Design review of a nanobody against archease

The target is the protein archease from Thermodesulfobacteriota.

Target sequence: MKRYEFIKHTADIGIKVYGKDKKSLFLNAAYAFFALITDLKTVTPKKEIKLEVKGQDLEDLFFNWLDELLFLFDTKGFVGCEITIEKLEQKKILAKIKGENFNPQKHPLNACIKAVTYHNFKVNHIDDRFQAQVIFDI

Starting nanobody, numbered sequentially along the chain: QVQLVESGGGLVQAGGSLRLSCAASGSVSSIQTTGWYRQAPGKERELVAAITSRKGRTYYADSVKGRFTISRDNAKNTVYLQMNSLKPEDTAVYYCAASVIPGIIGYWGQGTQVTVSS

Co-folded model of the target and the binder:
């Protein structure tokens, strides 16, 4: 099963994410996000960050999940390479991410993401599987 | 080009307060994140607090949570660090830094000394 794929249109960059369940959808989204920013093969799991993200429903939680990952990159330069979803509830996700701070001499910068957007934002539950689409502002 | 000018450092007794200011000029609309870093003698520079331009979200190092507050005045293009309940361990040169490319610091101020006496 494909985990994710990149969306590249004229001015838009984004991801399509697939999961057999909600947990794998969020897991694959996090991998897709960091893979969009840099080459994951260059990232070493030197440090660990634990995070809790909340939302009002599945779609809001998924949006806030990606927005939190962007926030970690924006403020700390953190790029993840090993993600563990410890708990996923209706309105909350608890996760552990191993990675390191972005280093331009080590890590290529593949995309400059300014925001997670609601443009063409979708989270679908079809045939007991999940898929999502997110467009980023660059 | 972005220029950053810090002010507000000085000598203060433990338990006291200081407010640092970082005034930005030039291409300020390109700034994605502004942060305060500090460097004590013989130590590496460490991130203390940061604020994002787009949504105003804040980050704090564990050592300063609950004591320091970062804020932004968009009309003055100025970021503040309010430092309360200061400890001798907070003694350092404090630097303002700005990134234009997320995750990469592009600009630094000259630094301002903060000294906390016991």
């Amino acid at each position: 099963m494909k985990r994710y794929e990149f969306i590249k249109h004229t001015a838009d960059i984004g991801i399509k994410v697939y999961g057999k369940d909600k947990k794998s959808l969020f897991l694959n989204a996090a991998y897709a996000f960091f893979a969009l920013i840099t080459d994951l093969k260059t990232v070493t799991p030197k440090k660990e960050i634990k995070l809790e993200v909340k939302g009002q429903d599945l779609e809001d939680l998924f949006f806030n999940w990606l927005d939190e990952l962007l926030f970690l990159f924006d403020t700390k330069g953190f790029v993840g390479c090993e993600i563990t979803i410890e708990k996923l509830e209706q309105k909350k996700i608890l996760a552990k991410i191993k990675g390191e701070n972005f280093n331009p001499q080590k890590h290529p910068l593949n995309a400059c993401i300014k925001a997670v957007t609601y443009h063409n934002f979708k989270v679908n539950h079809i045939d007991d599987r999940f898929q999502a689409q997110v467009i980023f502002d660059i | 080009q972005v220029q950053l000018v810090e002010s507000g450092g000085g000598l203060v007794q433990a338990g006291g307060s200081l407010r640092l200011s970082c005034a930005a000029s030039g291409s300020v609309s390109s700034i994605q994140t502004t942060g305060w870093y500090r460097q004590a003698p013989g130590k590496e520079r460490e991130l203390v607090a940061a604020i994002t331009s787009r949504k105003g979200r804040t980050y704090y190092a564990d050592s300063v949570k609950g004591r320091f507050t970062i804020s932004r005045d968009n009309a003055k293009n100025t970021v503040y660090l309010q430092m309360n309940s200061l400890k001798p361990e907070d003694t350092a040169v404090y630097y303002c830094a700005a990134s234009v490319i997320p995750g990469i610091i592009g600009y630094w101020g000259q630094g301002t000394q903060v000294t906390v006496s016991s």

All structures and binding effects described here are computed, and would need experiments to confirm them.

The first candidate, T33L/A50V/K55R, underperforms the starting design in silico. In the starting nanobody, Thr33 of CDR1 grazes target Asp74 and Thr75, while in CDR2 Ala50 rests against target Thr75 and Lys55 forms a salt bridge with target Asp67. The edited nanobody cannot be placed reliably. Bulkier, branched side chains may crowd the target's helix around Thr75, but no single edit can be blamed.

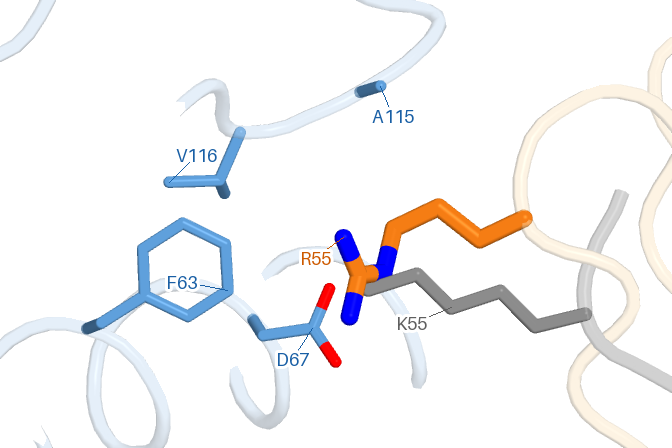
K55R is shown near target Phe63, Asp67, Ala115 and Val116, with the old side chain gray, the new one orange and target residues blue. Throughout, dashed lines are the polar contacts of just the one model drawn; the text counts only contacts that most of the models share.

R57M/P102K is predicted to be severely damaging. Binder Arg57 pairs with target Asp67 and Glu68 and lies against target Phe71, while Pro102 in CDR3 meets target Phe73. Methionine cannot form those salt bridges, and lysine replaces a compact ring with a flexible, charged chain. Either change could explain why no dependable binding mode emerges.

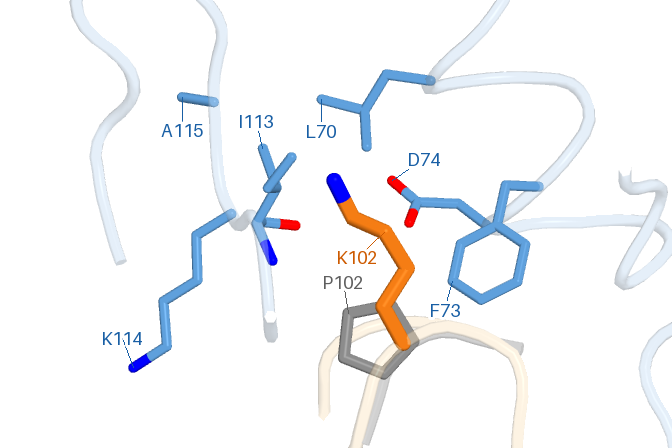
P102K is overlaid on the earlier design's pose, near target Phe73, Asp74 and Lys114.

With T33R/K55R, the modelled interface deteriorates sharply, leaving the nanobody's position uncertain. Arginine at binder position 55 preserves the charge that pairs with target Asp67, so suspicion falls more on position 33, where a small side chain becomes long and charged.

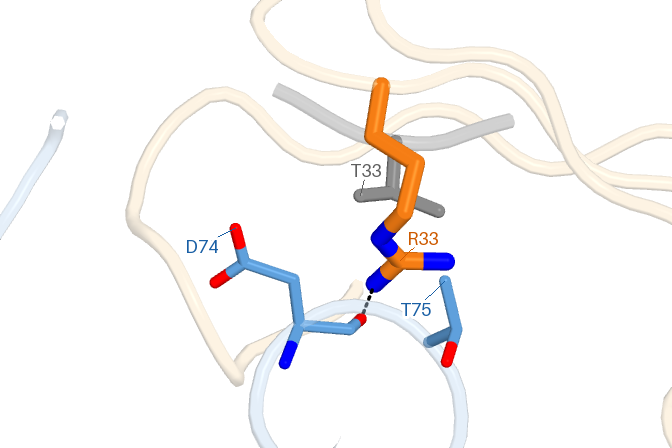
T33R is shown beside target Asp74 and Thr75.

K55R/R57H/Y59F underperforms in silico by a wide margin, and its placement is unresolved. Histidine is shorter than arginine and mostly neutral, so it is unlikely to keep the salt bridges to target Asp67 and Glu68. Binder Tyr59, which lies across target Phe71, Thr75 and Lys76, keeps its ring but loses its hydroxyl. The lost charge is a plausible cause, though it is not tested alone.

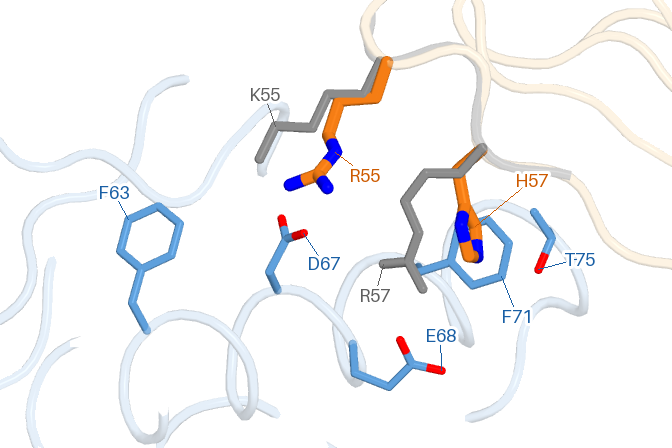
R57H and K55R are overlaid on the earlier design's pose, near target Asp67, Glu68 and Phe71.

T33R alone is predicted to destabilize the complex greatly, again with no clear binding mode. This edit therefore does its damage without help from K55R. Although target Asp74 offers an opposite charge nearby, arginine probably does not fit where threonine just brushes the helix.

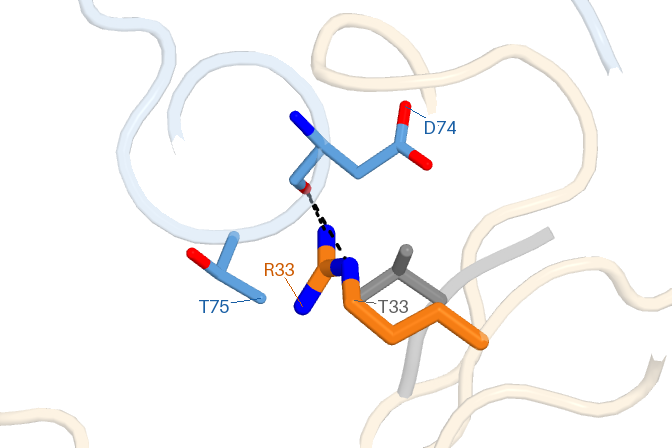
The single edit T33R is shown with target Asp74 and Thr75.

The candidate R54I/I104Y is predicted to be damaging. Before the edits, binder Arg54 touches target Ala115, and binder Ile104 touches Phe102 in a target loop. One edit removes charge and reach from CDR2, and the other adds a large ring to CDR3. The new arrangement is too uncertain to show which matters.

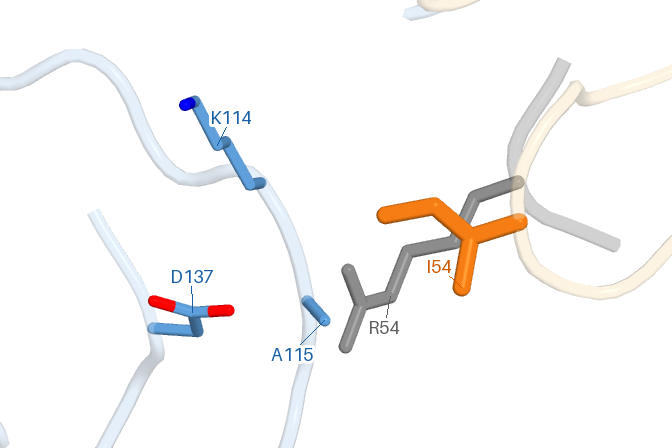
R54I is shown near target Lys114, Ala115 and Asp137.

Under R54K/Y59R/G103P, the modelled interface deteriorates severely, with no trustworthy placement. Binder position 59 loses the aromatic ring that lies on target Phe71. Binder Gly103, which skims target Phe73, Asp74, Gly77 and Phe102, becomes a rigid proline that could reshape CDR3. Both look more disruptive than the lysine, but their effects cannot be separated.

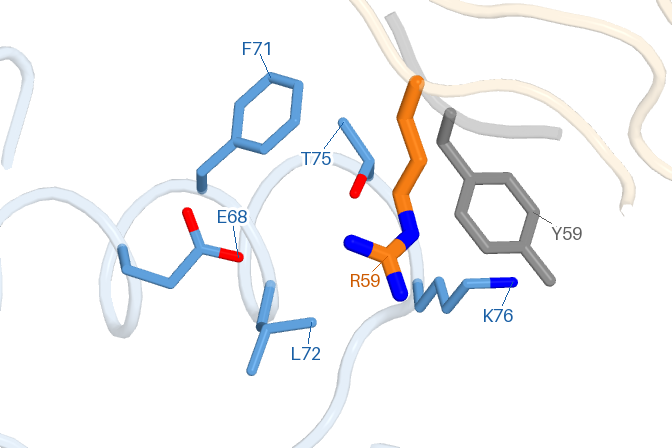
Y59R is shown near target Glu68, Phe71, Thr75 and Lys76.

T58G/Y59W outperforms the starting design in silico and becomes the working design. Binder Trp59 covers the same target residues as tyrosine, Phe71, Thr75 and Lys76, and its larger ring may cover them more fully. Binder position 58 only grazes target Phe71 before and after. Elsewhere, binder Arg54 gains a hydrogen bond to the backbone of target Lys114, while binder Arg57 loses its salt bridge to target Asp67. CDR2 thus seems to settle differently, and the credit belongs to the pair of edits.

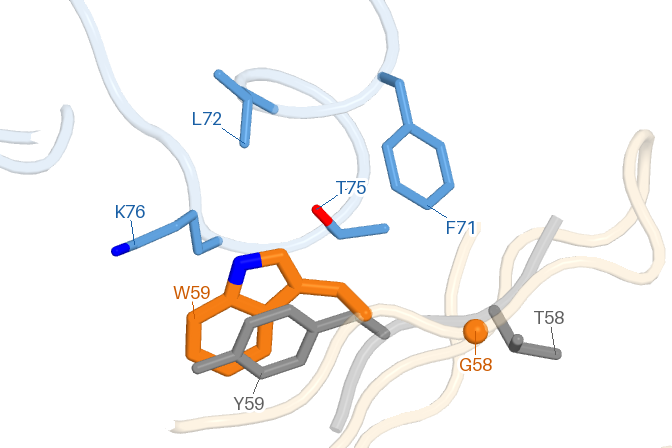
Y59W and T58G are shown with target Phe71, Leu72, Thr75 and Lys76.

T33N/R54Y is predicted to destabilize the complex. In the working design, binder Thr33 touches target Asp74 and hydrogen-bonds to its backbone, and asparagine does the same. Binder Arg54 here forms salt bridges with target Asp67 and Asp74, rests on target Leu70 and bonds to the backbone of target Lys114. Tyrosine exchanges all of that for contact with target Ala115, which is the likelier source of the loss.

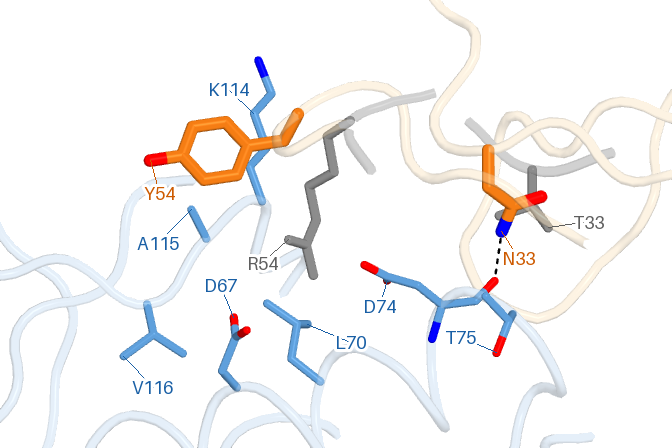
R54Y and T33N are shown near target Asp67, Leu70, Asp74, Lys114 and Ala115.

R54K/K55R underperforms the working design in silico. Binder Arg55 keeps the salt bridge to target Asp67, but Lys54 leaves the arginine's partners for target Ala115 and a salt bridge with target Asp137. Binder Arg57 regains its pairing with target Asp67, and framework Leu47 loses contact with target Lys76. Charge alone may not suffice at position 54, since lysine's single amine cannot engage several partners as readily as arginine's broad guanidinium group.

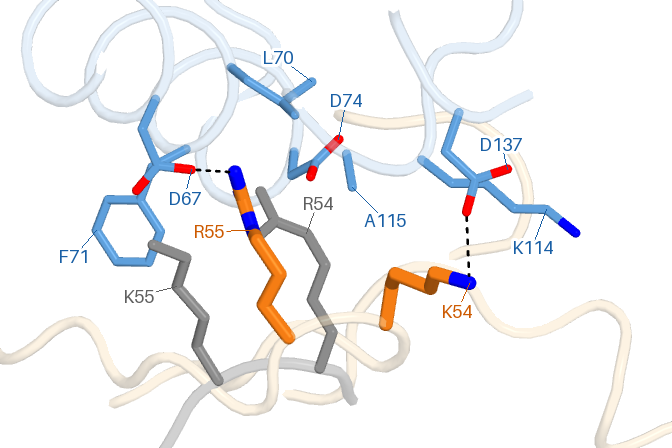
R54K and K55R are shown near target Asp67, Asp74, Ala115 and Asp137.

G56S is predicted to be advantageous and is carried forward. Neither glycine nor serine at this CDR2 position makes lasting contact with the target, so contacts do not explain the gain. Serine may restrain the loop between binder Lys55 and Arg57.

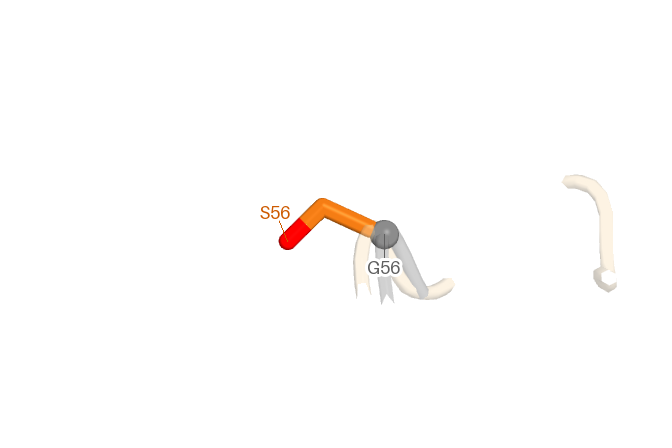
G56S is shown, with no target residue close enough to be drawn.

With K55R/V100E/I104V, the modelled interface improves, and all three edits join the working design. Binder Arg55, like the lysine, pairs with target Asp67 and lies against target Phe71. Binder Val104 meets target Phe102 and Pro104 as isoleucine does, and binder position 100 has no persistent contact in either form. These unchanged contacts leave the gain unexplained. K55R also appears in losing candidates and is never tested alone, so its own effect is unknown.

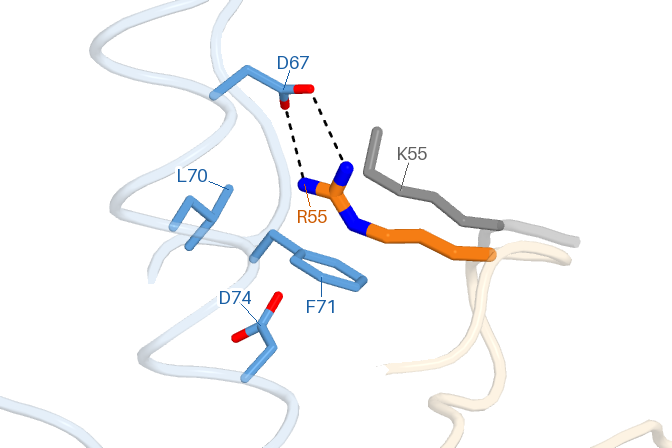
K55R is shown with target Asp67, Leu70, Phe71 and Asp74.

T52F is predicted to be highly damaging. Binder Thr52 sits directly against target Asp74 and Thr75, and with phenylalanine there the nanobody has no convincing placement. The ring is probably too large for the space between CDR2 and the target helix.

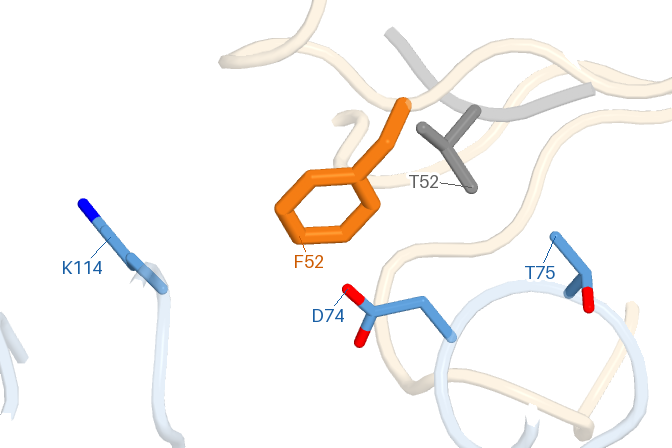
T52F is shown near target Asp74, Thr75 and Lys114.

T33Q is predicted to be tolerated, with no clear gain or loss, so the working design keeps Thr33. Threonine hydrogen-bonds to the backbone of target Asp74 and glutamine to that of target Thr75, and both rest against Thr75. Exchanging one backbone bond for another may explain the even result, and suggests that a longer side chain can fit here if it is neutral and polar.

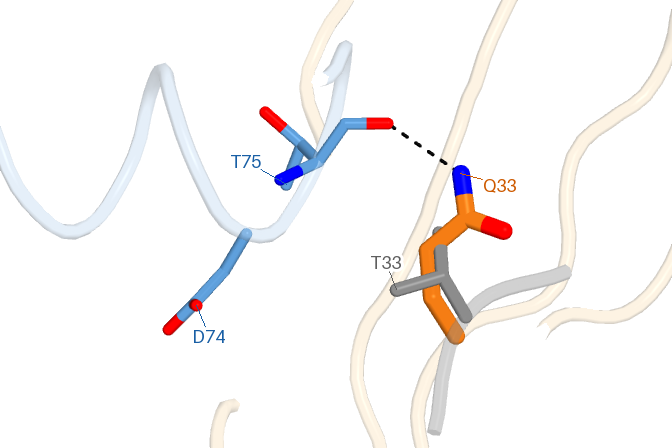
T33Q is shown beside target Asp74 and Thr75.

The candidate G103L underperforms in silico. Binder Gly103 only skims target Lys76, Gly77 and Phe102, whereas leucine presses against them. However, binder Thr33 loses its packing against target Thr75, and binder Val104 comes away from target Phe102. The added bulk appears to make its own contacts at the expense of existing ones.

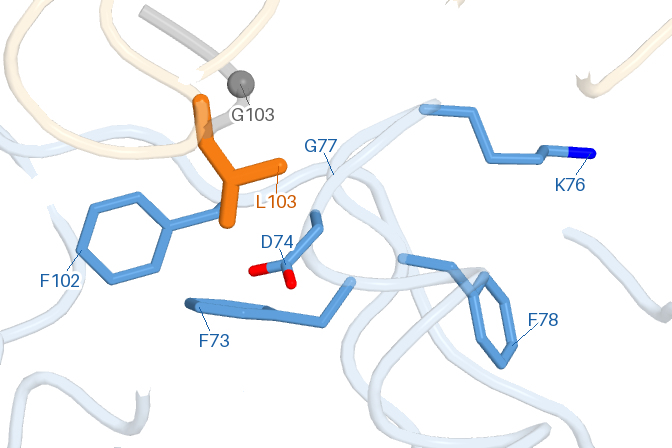
G103L is shown near target Lys76, Gly77 and Phe102.

A50G/T52R is predicted to destabilize the complex severely, and no reliable arrangement remains. Glycine removes the methyl group that meets target Thr75, while arginine puts a long chain where binder Thr52 fits against target Asp74 and Thr75. Crowding at position 52 would agree with the T52F result, though the loss of alanine may also contribute.

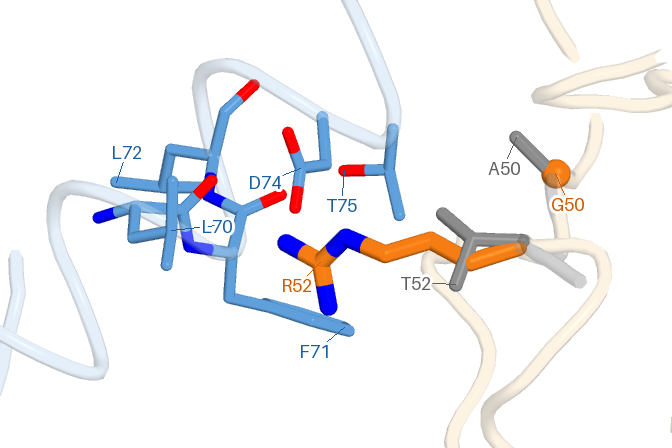
T52R and A50G are overlaid on the earlier design's pose, near target Phe71, Asp74 and Thr75.

With R54D, the modelled interface deteriorates. In the current working design, binder Arg54 lies against target Lys114, close to a like charge. Aspartate does not turn this into a salt bridge, and instead sits near the negative target Asp74. It probably trades one repulsion for another while giving up the long side chain's packing.

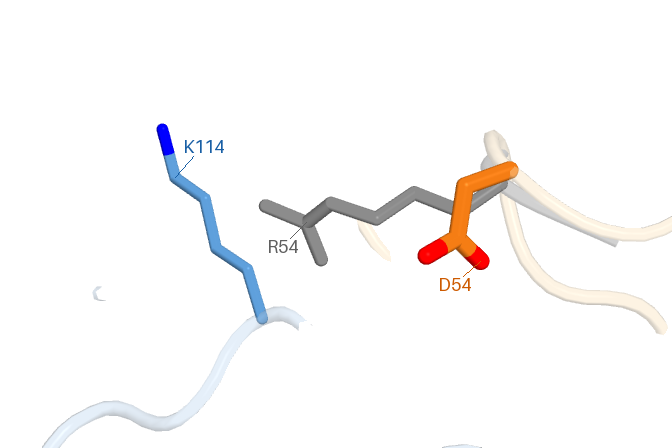
R54D is shown with target Lys114.

The best design overall carries K55R/G56S/T58G/Y59W/V100E/I104V. It far outperforms the starting nanobody in silico, and its interface is predicted with confidence.

Final sequence: QVQLVESGGGLVQAGGSLRLSCAASGSVSSIQTTGWYRQAPGKERELVAAITSRRSRGWYADSVKGRFTISRDNAKNTVYLQMNSLKPEDTAVYYCAASEIPGVIGYWGQGTQVTVSS

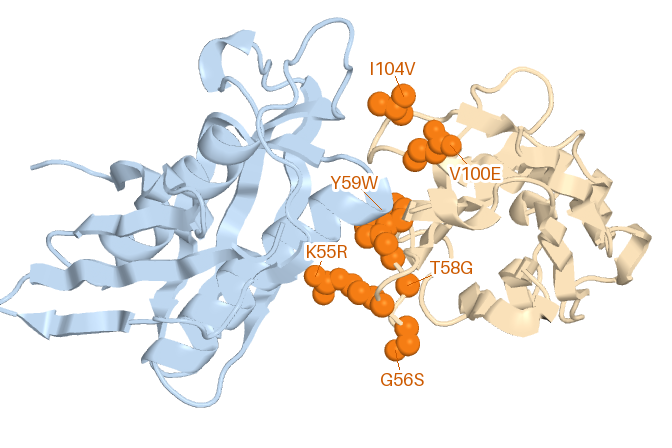
The final complex is shown with the target pale blue, the binder pale orange and the side chains that differ from the start as orange spheres.

The predictions favor a binder that covers the target's helical surface from Asp67 to Lys76, mainly with CDR2. Long, positive side chains suit binder positions 55 and 57, where they pair with target Asp67 and Glu68 and lie on target Phe71. A large aromatic ring at binder position 59 spans target Phe71, Thr75 and Lys76, with tryptophan favored in company with Gly58. Binder Ser56 helps without steady contact, and framework Leu47 adds packing against target Lys76. Arginine is the best-supported choice at binder position 54: its modelled partners vary, but every candidate that replaces it underperforms.

Close to target Asp74 and Thr75, the predictions favor small residues at binder positions 50 and 52, and a neutral hydrogen-bonding residue, threonine or glutamine, at position 33. In CDR3, they favor keeping Pro102 against target Phe73, glycine at position 103, and an aliphatic side chain at position 104 against target Phe102 and Pro104. Single edits argue against arginine at 33, phenylalanine at 52, aspartate at 54 and leucine at 103. Removing the charge at 57 or the ring at 59 also looks unfavorable, though that evidence comes only from combined edits.